Designing a minibinder against a zinicin-like metallopeptidase

The target, a zinicin-like metallopeptidase from Actinomycetes: MTPHRDRHGRGMRGPLAPPSVPISRTRAEVFDDLVMDAIAHLETRWAAQLENVQIAVEDVPPAYLLDRRAGQPIPLGTATPARGSRPAQIVVYRRPVEARATDLGELGDLVHDVVVEQVADLLGLDPQTVDPDYGWSDEE

The starting binder, 80 residues long: PPREGDRISPELREEFLEEVEAMAERLERIIGGRSPEILEEFREKFAAARRSLEGAREAIEEGDARKYRKQARRLRPYLQ

Predicted structure:
Amino acid sequence: MTPHRDRHGRGMRGPLAPPSVPISRTRAEVFDDLVMDAIAHLETRWAAQLENVQIAVEDVPPAYLLDRRAGQPIPLGTATPARGSRPAQIVVYRRPVEARATDLGELGDLVHDVVVEQVADLLGLDPQTVDPDYGWSDEE
Amino acid sequence: PPREGDRISPELREEFLEEVEAMAERLERIIGGRSPEILEEFREKFAAARRSLEGAREAIEEGDARKYRKQARRLRPYLQ
């Protein structure tokens, strides 16, 4: 899948960080790691239920989803149940989530809660049932 | 260490302390290996990481496993 950006459709440039910069991972790589960390955490209780679930990260929600949800907040993720030979899928939308966080720690909390929400939606459970720590990030 | 529940039992306290101090050492290696220009450029980022580390230590002293998990989750991205 080719992301669309402000740059001419596809960037011809790789990572811009010089070798001596201490932060060499891209923002997208950091975000992907946070999503996978959240999934790994939930697998301690939900491994069987998550075994065949496809996890994806996209920069923005697709236009059809925004049109379908006109007047509602921008979705932070979606969950789609398995259908036929297609696996269940969870998608997390990076830019809307990043826009809501002020630092990397808050980003990690928010990503965790978004992933819990999508797993809960997929399983038909309340988020607190999926993870008793859900929503804790907002209590400070 | 076991991470479920709301309390840190006395039997598990040492495991939590070992974990938080390992994270502290890793954070200090990350910070200590940087030039002064890099440290100033990312000063607030490192301060946020240190606050989460302190919060995790406080959670252990309070026996509060939920607070610990929250602070550890906030700290982990900085340790990459």

The binder's third helix makes most of the starting interface. Its R66, R69, K70, R73 and R74 face a target surface that includes D109, H112, D133 and W136. Binder P77 and Y78 rest on target L104, binder Q80 meets target R25, and F42 and K45 of the second helix lie against target I23. All structures and effects here come from computer prediction, and real binding may differ. Each round mutates the working design, the best one so far, and is judged against it.

1. Q: What happens to binding if we go with R3Y/D64H? A: It is predicted to improve, and this becomes the working design. Both positions are in binder loops. Position 3 has no lasting contact either way, but H64 lies against target W136, which D64 does not. Binder K67 also reaches W136, and binder K70 gains a salt bridge to target D109. Better coverage of the tryptophan is a plausible cause, though neither mutation is tested alone.

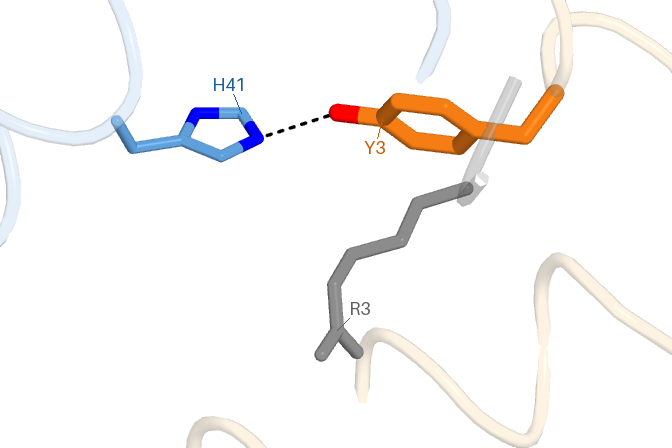
R3Y is shown with target H41, with the old side chain in gray, the new one in orange and the target in blue. Each close-up shows one of several predicted models, with close polar atoms joined by dashes; the discussion ignores those that don't recur across predictions.

2. Q: How would binding shift if the binder took on K45L? A: It would likely weaken, so the mutation is dropped. In the working design, K45 of the second helix has no stable contact, whereas L45 rests on target I23. Leucine against isoleucine is ordinarily a comfortable hydrophobic pairing, so the contacts do not explain the predicted loss.

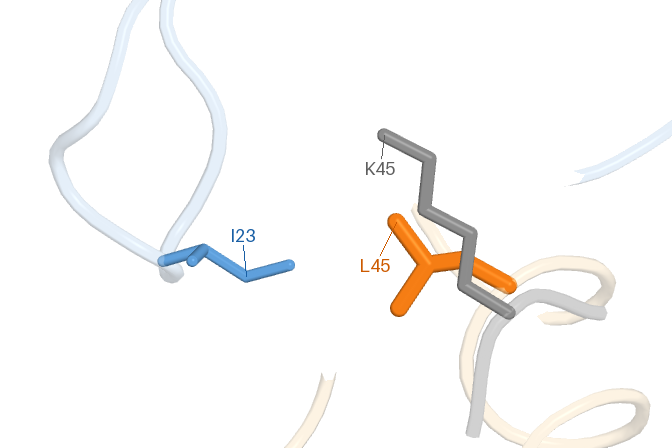
K45L is shown with target I23.

3. Q: In which direction does E4K/Q71L push binding? A: Sharply downward in the prediction, and the pair is discarded. Binder loop residue E4 forms a salt bridge with target R45, and Q71 of the third helix hydrogen-bonds to target D138. The variant cannot be placed reliably. Lysine may repel the arginine, and a leucine side chain cannot hydrogen-bond, so either change could be responsible.

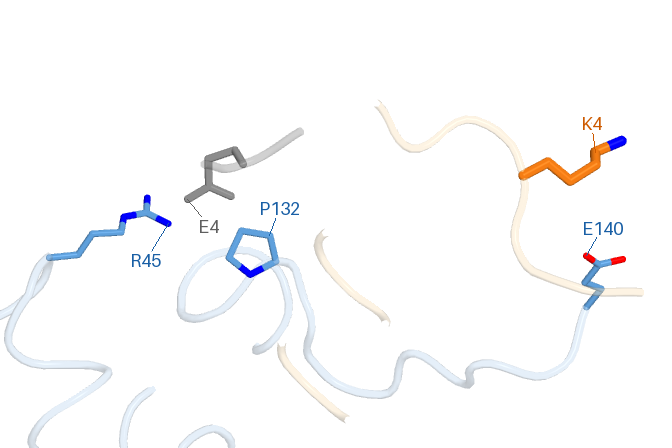
E4K, overlaid on the earlier pose, is shown with target R45, P132 and E140.

4. Q: Is R73M/R74M likely to harm binding? A: Yes, a large loss is predicted, and both arginines stay. Binder R73 hydrogen-bonds to target H112, while binder R74 forms salt bridges with target D103 and D109. With methionines, the binder's placement becomes uncertain. They are long and flexible but lack the charge and hydrogen-bond donors that this acidic patch seems to need.

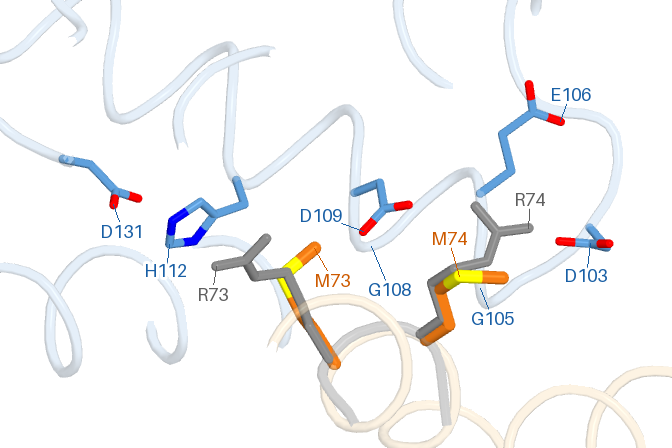
R73M/R74M, overlaid on the earlier pose, is shown with target residues including D103, D109 and H112.

5. Q: What happens to binding if we go with R26S? A: Nothing really; predicted binding is roughly unchanged, and the working design keeps R26. Neither side chain at this first-helix position holds a contact with the target, which probably explains the indifference.

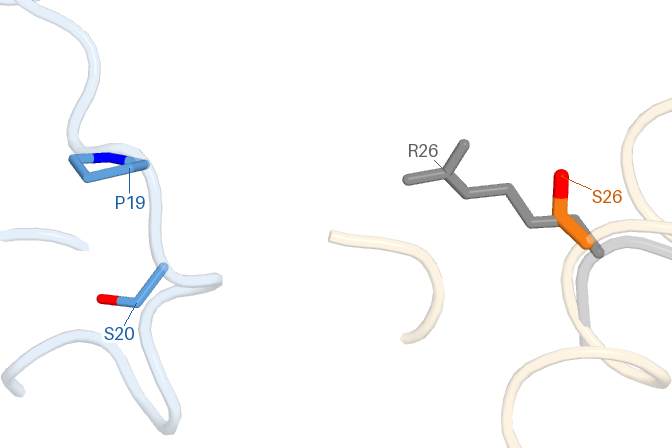
R26S is shown with target P19 and S20.

6. Q: How would binding shift with F42E/P77A? A: It is expected to strengthen, and both mutations carry forward. Binder position 42 gives up its packing on target I23. Binder P77 has a backbone hydrogen bond to target R25 and sits against L34 and L104, whereas A77 only grazes these leucines. The binder repositions, and its Y78 gains contact with target G105 and a hydrogen bond to D103, although its K70 stops packing on D109. The new seating may outweigh the lost contacts.

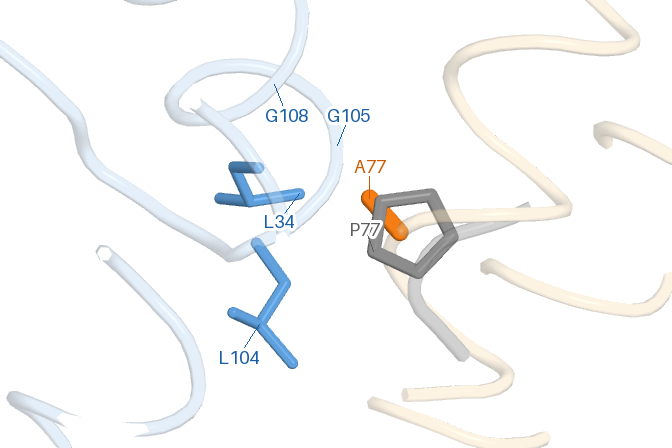
P77A is shown with target L34, L104, G105 and G108.

7. Q: In which direction does Q71F/R74K push binding? A: Steeply downward, as modelled, so neither is kept. Binder position 71 just brushes target D138 before and after. Binder K74 keeps the salt bridge to target D109 but loses the one to D103, and binder Y78 no longer packs on D103. Arginine's broad charged tip may span two acids better than lysine's, though F71 could also contribute.

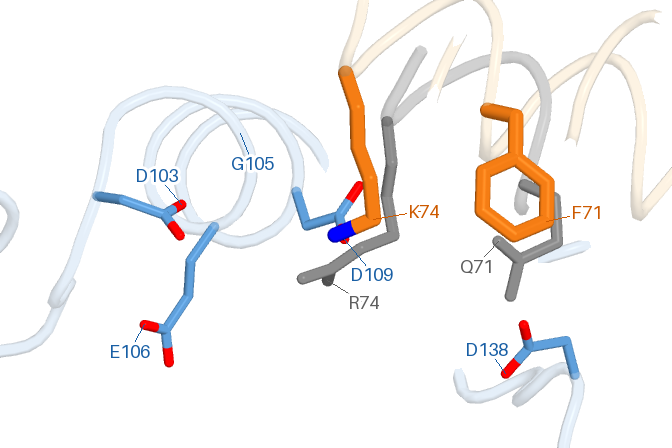
Q71F/R74K is shown with target D103, G105, E106, D109 and D138.

8. Q: Is D6E/Q71Y likely to harm binding? A: Yes, it is predicted to be harmful, and the pair is set aside. Binder loop position 6 has no regular partner in either form. Binder Y71 packs against target D138 and hydrogen-bonds to it, where Q71 hardly reaches it. That apparent gain leaves the result unexplained.

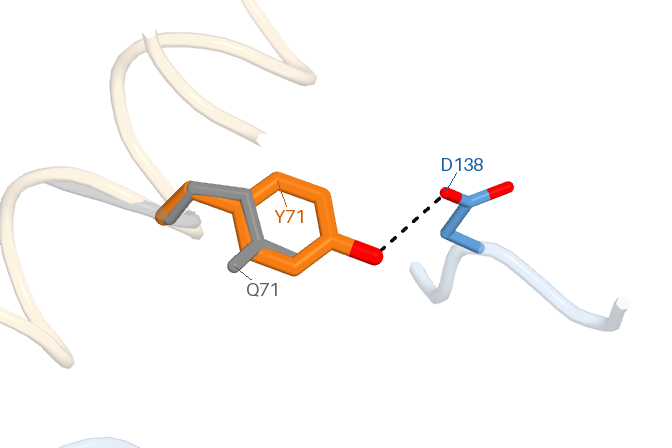
Q71Y is shown with target D138.

9. Q: What happens to binding if we go with R69Y/Q80W? A: Predicted binding gets much weaker, and the working design stands. Binder R69 forms a salt bridge with target D133, and the terminal Q80 hydrogen-bonds to target R25 and D37. No trustworthy complex emerges for the variant. Lost charge at 69, excess bulk at 80, or both may be the cause.

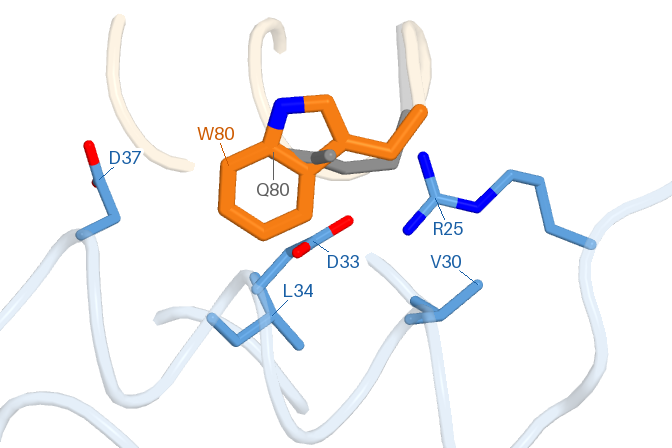
Q80W is shown with target R25, V30, D33, L34 and D37.

10. Q: How would binding shift with E42Y/A77P? A: It is expected to weaken, so E42 and A77 remain. Binder position 42 has no firm contact either way. Proline recovers its contacts with target R25, L34 and L104, but the binder moves and its Y78 loses the contacts gained in round 6. This reversal suggests that alanine allows better seating, although position 42 changes in both rounds.

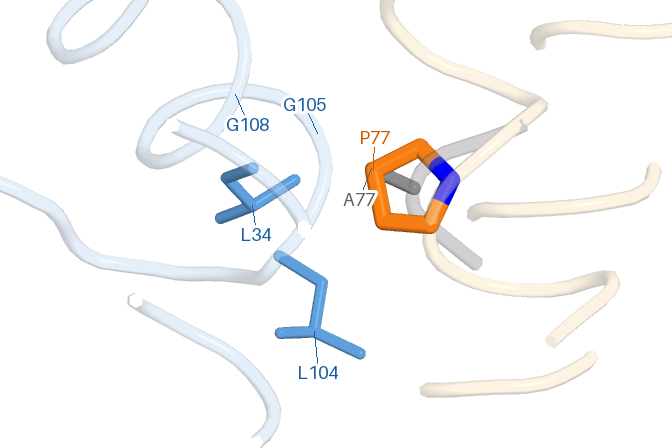
A77P is shown with target L34, L104, G105 and G108.

11. Q: In which direction does R66W/Y78H push binding? A: Far downward in the prediction, and both are dropped. Binder R66 forms a salt bridge with target D133 and lies on W136, while binder Y78 packs and hydrogen-bonds along target D103 to G105. The variant has no dependable placement, perhaps because it disturbs anchors at both ends of the third helix.

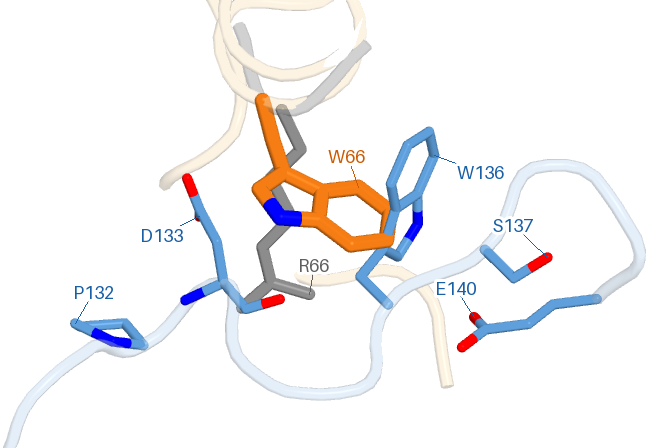
R66W, overlaid on the earlier pose, is shown with target P132, D133, W136, S137 and E140.

12. Q: Is K45L/S52D likely to harm binding? A: No, it is predicted to help, and both second-helix mutations join the working design. Binder position 45 skims target L104 before and after, and D52 newly grazes target G105. As the binder shifts, its K70 packs on target D109 again and its Y78 lets go of D103. These contacts offer no clear explanation. Since K45L alone loses in round 2, the benefit may depend on D52 or on the intervening mutations.

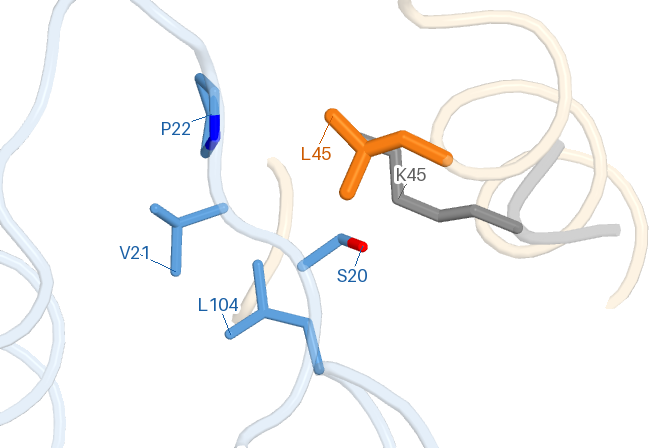
K45L is shown with target S20, V21, P22 and L104.

13. Q: What happens to binding if we go with E42F/D52S? A: Computed binding gets much weaker, so these reversions are rejected. Binder position 42 has no stable contact in either form, and S52 loses the light touch on target G105. The binder moves, and its R76 gains a salt bridge to target D37. However, binder R74 loses target D103, and binder Y78 loses its hydrogen bond to the G105 backbone. The damage may therefore be indirect.

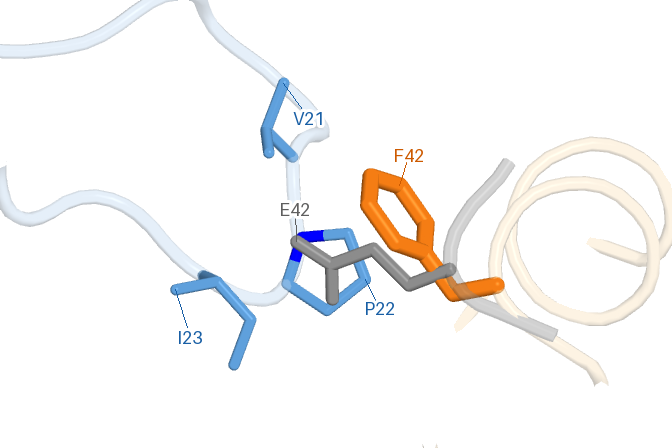
E42F is shown with target V21, P22 and I23.

14. Q: How would binding shift with R43M/Y78F? A: It is expected to weaken greatly, and neither is kept. Binder R43, in the second helix, has no lasting target contact. Binder Y78 rests on target L104 and G105 and hydrogen-bonds to the G105 backbone. The variant's position on the target is uncertain. Loss of the tyrosine hydroxyl is a natural suspect, but an effect of M43 cannot be excluded.

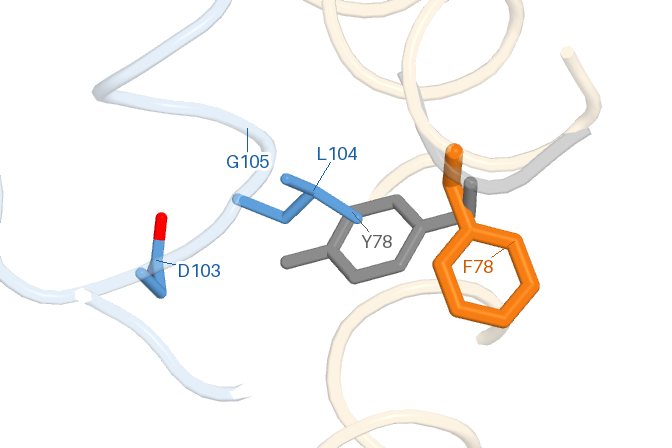
Y78F, overlaid on the earlier pose, is shown with target D103, L104 and G105.

15. Q: In which direction does H64V/Q80H push binding? A: Upward, as modelled, and both carry forward. Binder H64 by now has no consistent contact, while V64 brushes target W136. Binder H80 keeps glutamine's packing on target D33 and hydrogen bond to D37, but loses the backbone bond to R25. Binder K67 gains a salt bridge to target D138, and binder R66 packs on target D133, so a closer fit to that loop may account for the gain.

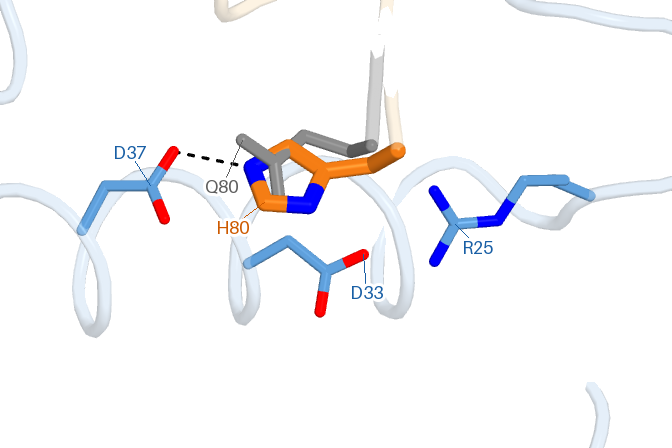
Q80H is shown with target R25, D33 and D37.

16. Q: Is R74E likely to harm binding? A: Yes, the predicted harm is severe, and R74 stays. This binder arginine bridges target D103 and D109, and with glutamate no reliable complex is found. The lone mutation shows that this position matters, most likely because a negative charge between two aspartates turns attraction into repulsion.

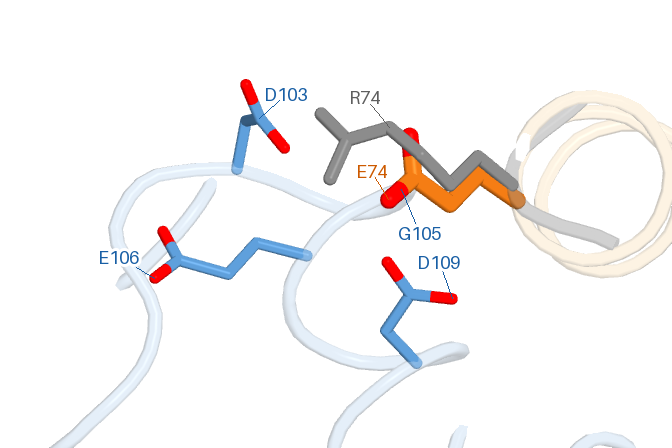
R74E, overlaid on the earlier pose, is shown with target D103, G105, E106 and D109.

17. Q: What happens to binding if we go with I38E? A: It is predicted to improve, and E38 enters the working design. Both side chains at this second-helix position lie against target I23, glutamate presumably through its carbon stem. Binder R66 stops packing on target D133. The gain belongs to this one mutation, but the contacts do not reveal why.

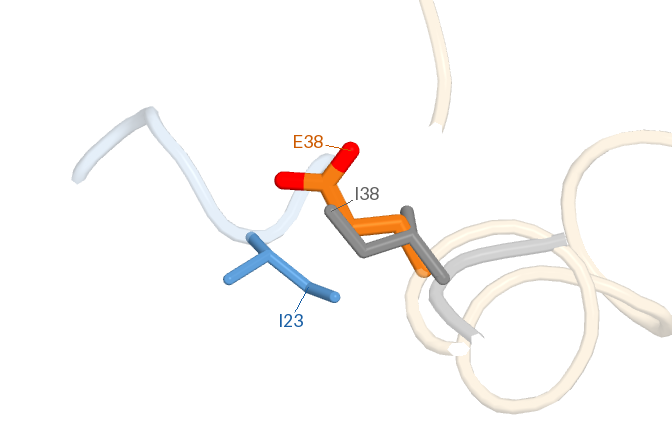
I38E is shown with target I23.

18. Q: How would binding shift with D6E/R66D? A: It is expected to weaken sharply, and the pair is discarded. Binder position 6 again has no regular partner. Binder R66 forms a salt bridge with target D133 and lies on W136, whereas D66 scarcely reaches D133. Binder K67 also loses its salt bridge to target D138. Charge reversal beside an acidic loop is the likely cause, though D6E is never tested alone.

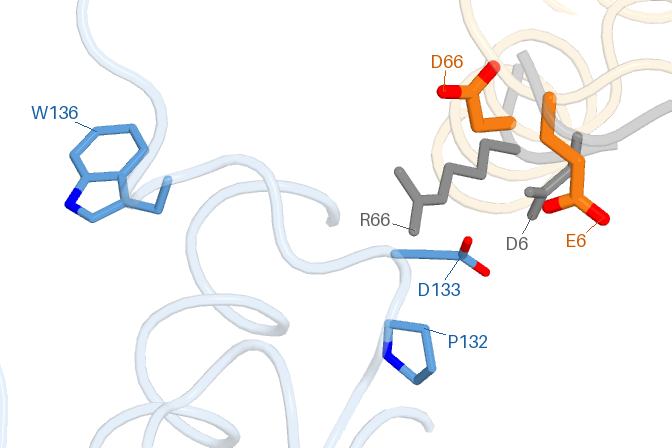
D6E/R66D is shown with target P132, D133 and W136.

The best design overall comes from round 17 and is predicted to bind far better than the start. It carries R3Y/I38E/F42E/K45L/S52D/D64V/P77A/Q80H.

Its sequence: PPYEGDRISPELREEFLEEVEAMAERLERIIGGRSPEELEEERELFAAARRDLEGAREAIEEGVARKYRKQARRLRAYLH

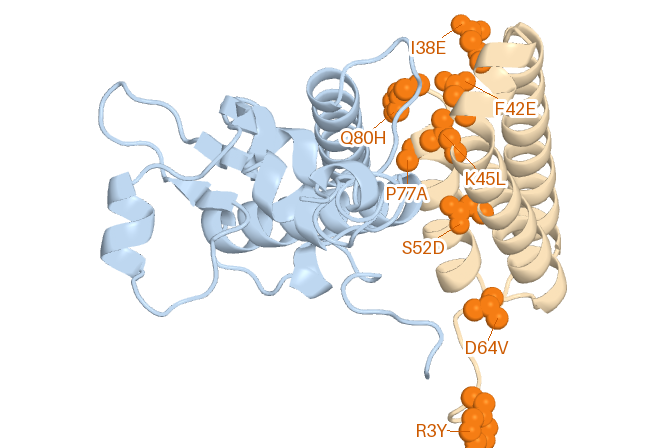
The final complex is shown with the target in pale blue, the binder in pale orange and the side chains that differ from the start as orange spheres.

The predictions favor a positively charged third helix facing the target's acids. In the final complex, binder R74 bridges target D103 and D109, and binder K70 and R73 also pair with D109. Binder R66 and R69 pair with target D133, binder K67 pairs with target D138, and binder R66, K67 and K70 cover target W136. Near the binder's end, the favored residues are a small alanine at 77 against target L104, a tyrosine at 78 that hydrogen-bonds to the target backbone, and a polar histidine at 80 that hydrogen-bonds to target D37.

In the second helix, the predictions favor glutamates at 38 and 42, which end up against target I23, and leucine at 45, along target S20 to P22, when accompanied by binder D52. The clearest thing to avoid is an acid at binder position 74. Paired mutations also argue, less directly, against replacing the arginines at 66, 69, 73 and 74 or the tyrosine at 78, and against aromatics at 42, leucine or aromatics at 71, proline at 77 and tryptophan at 80.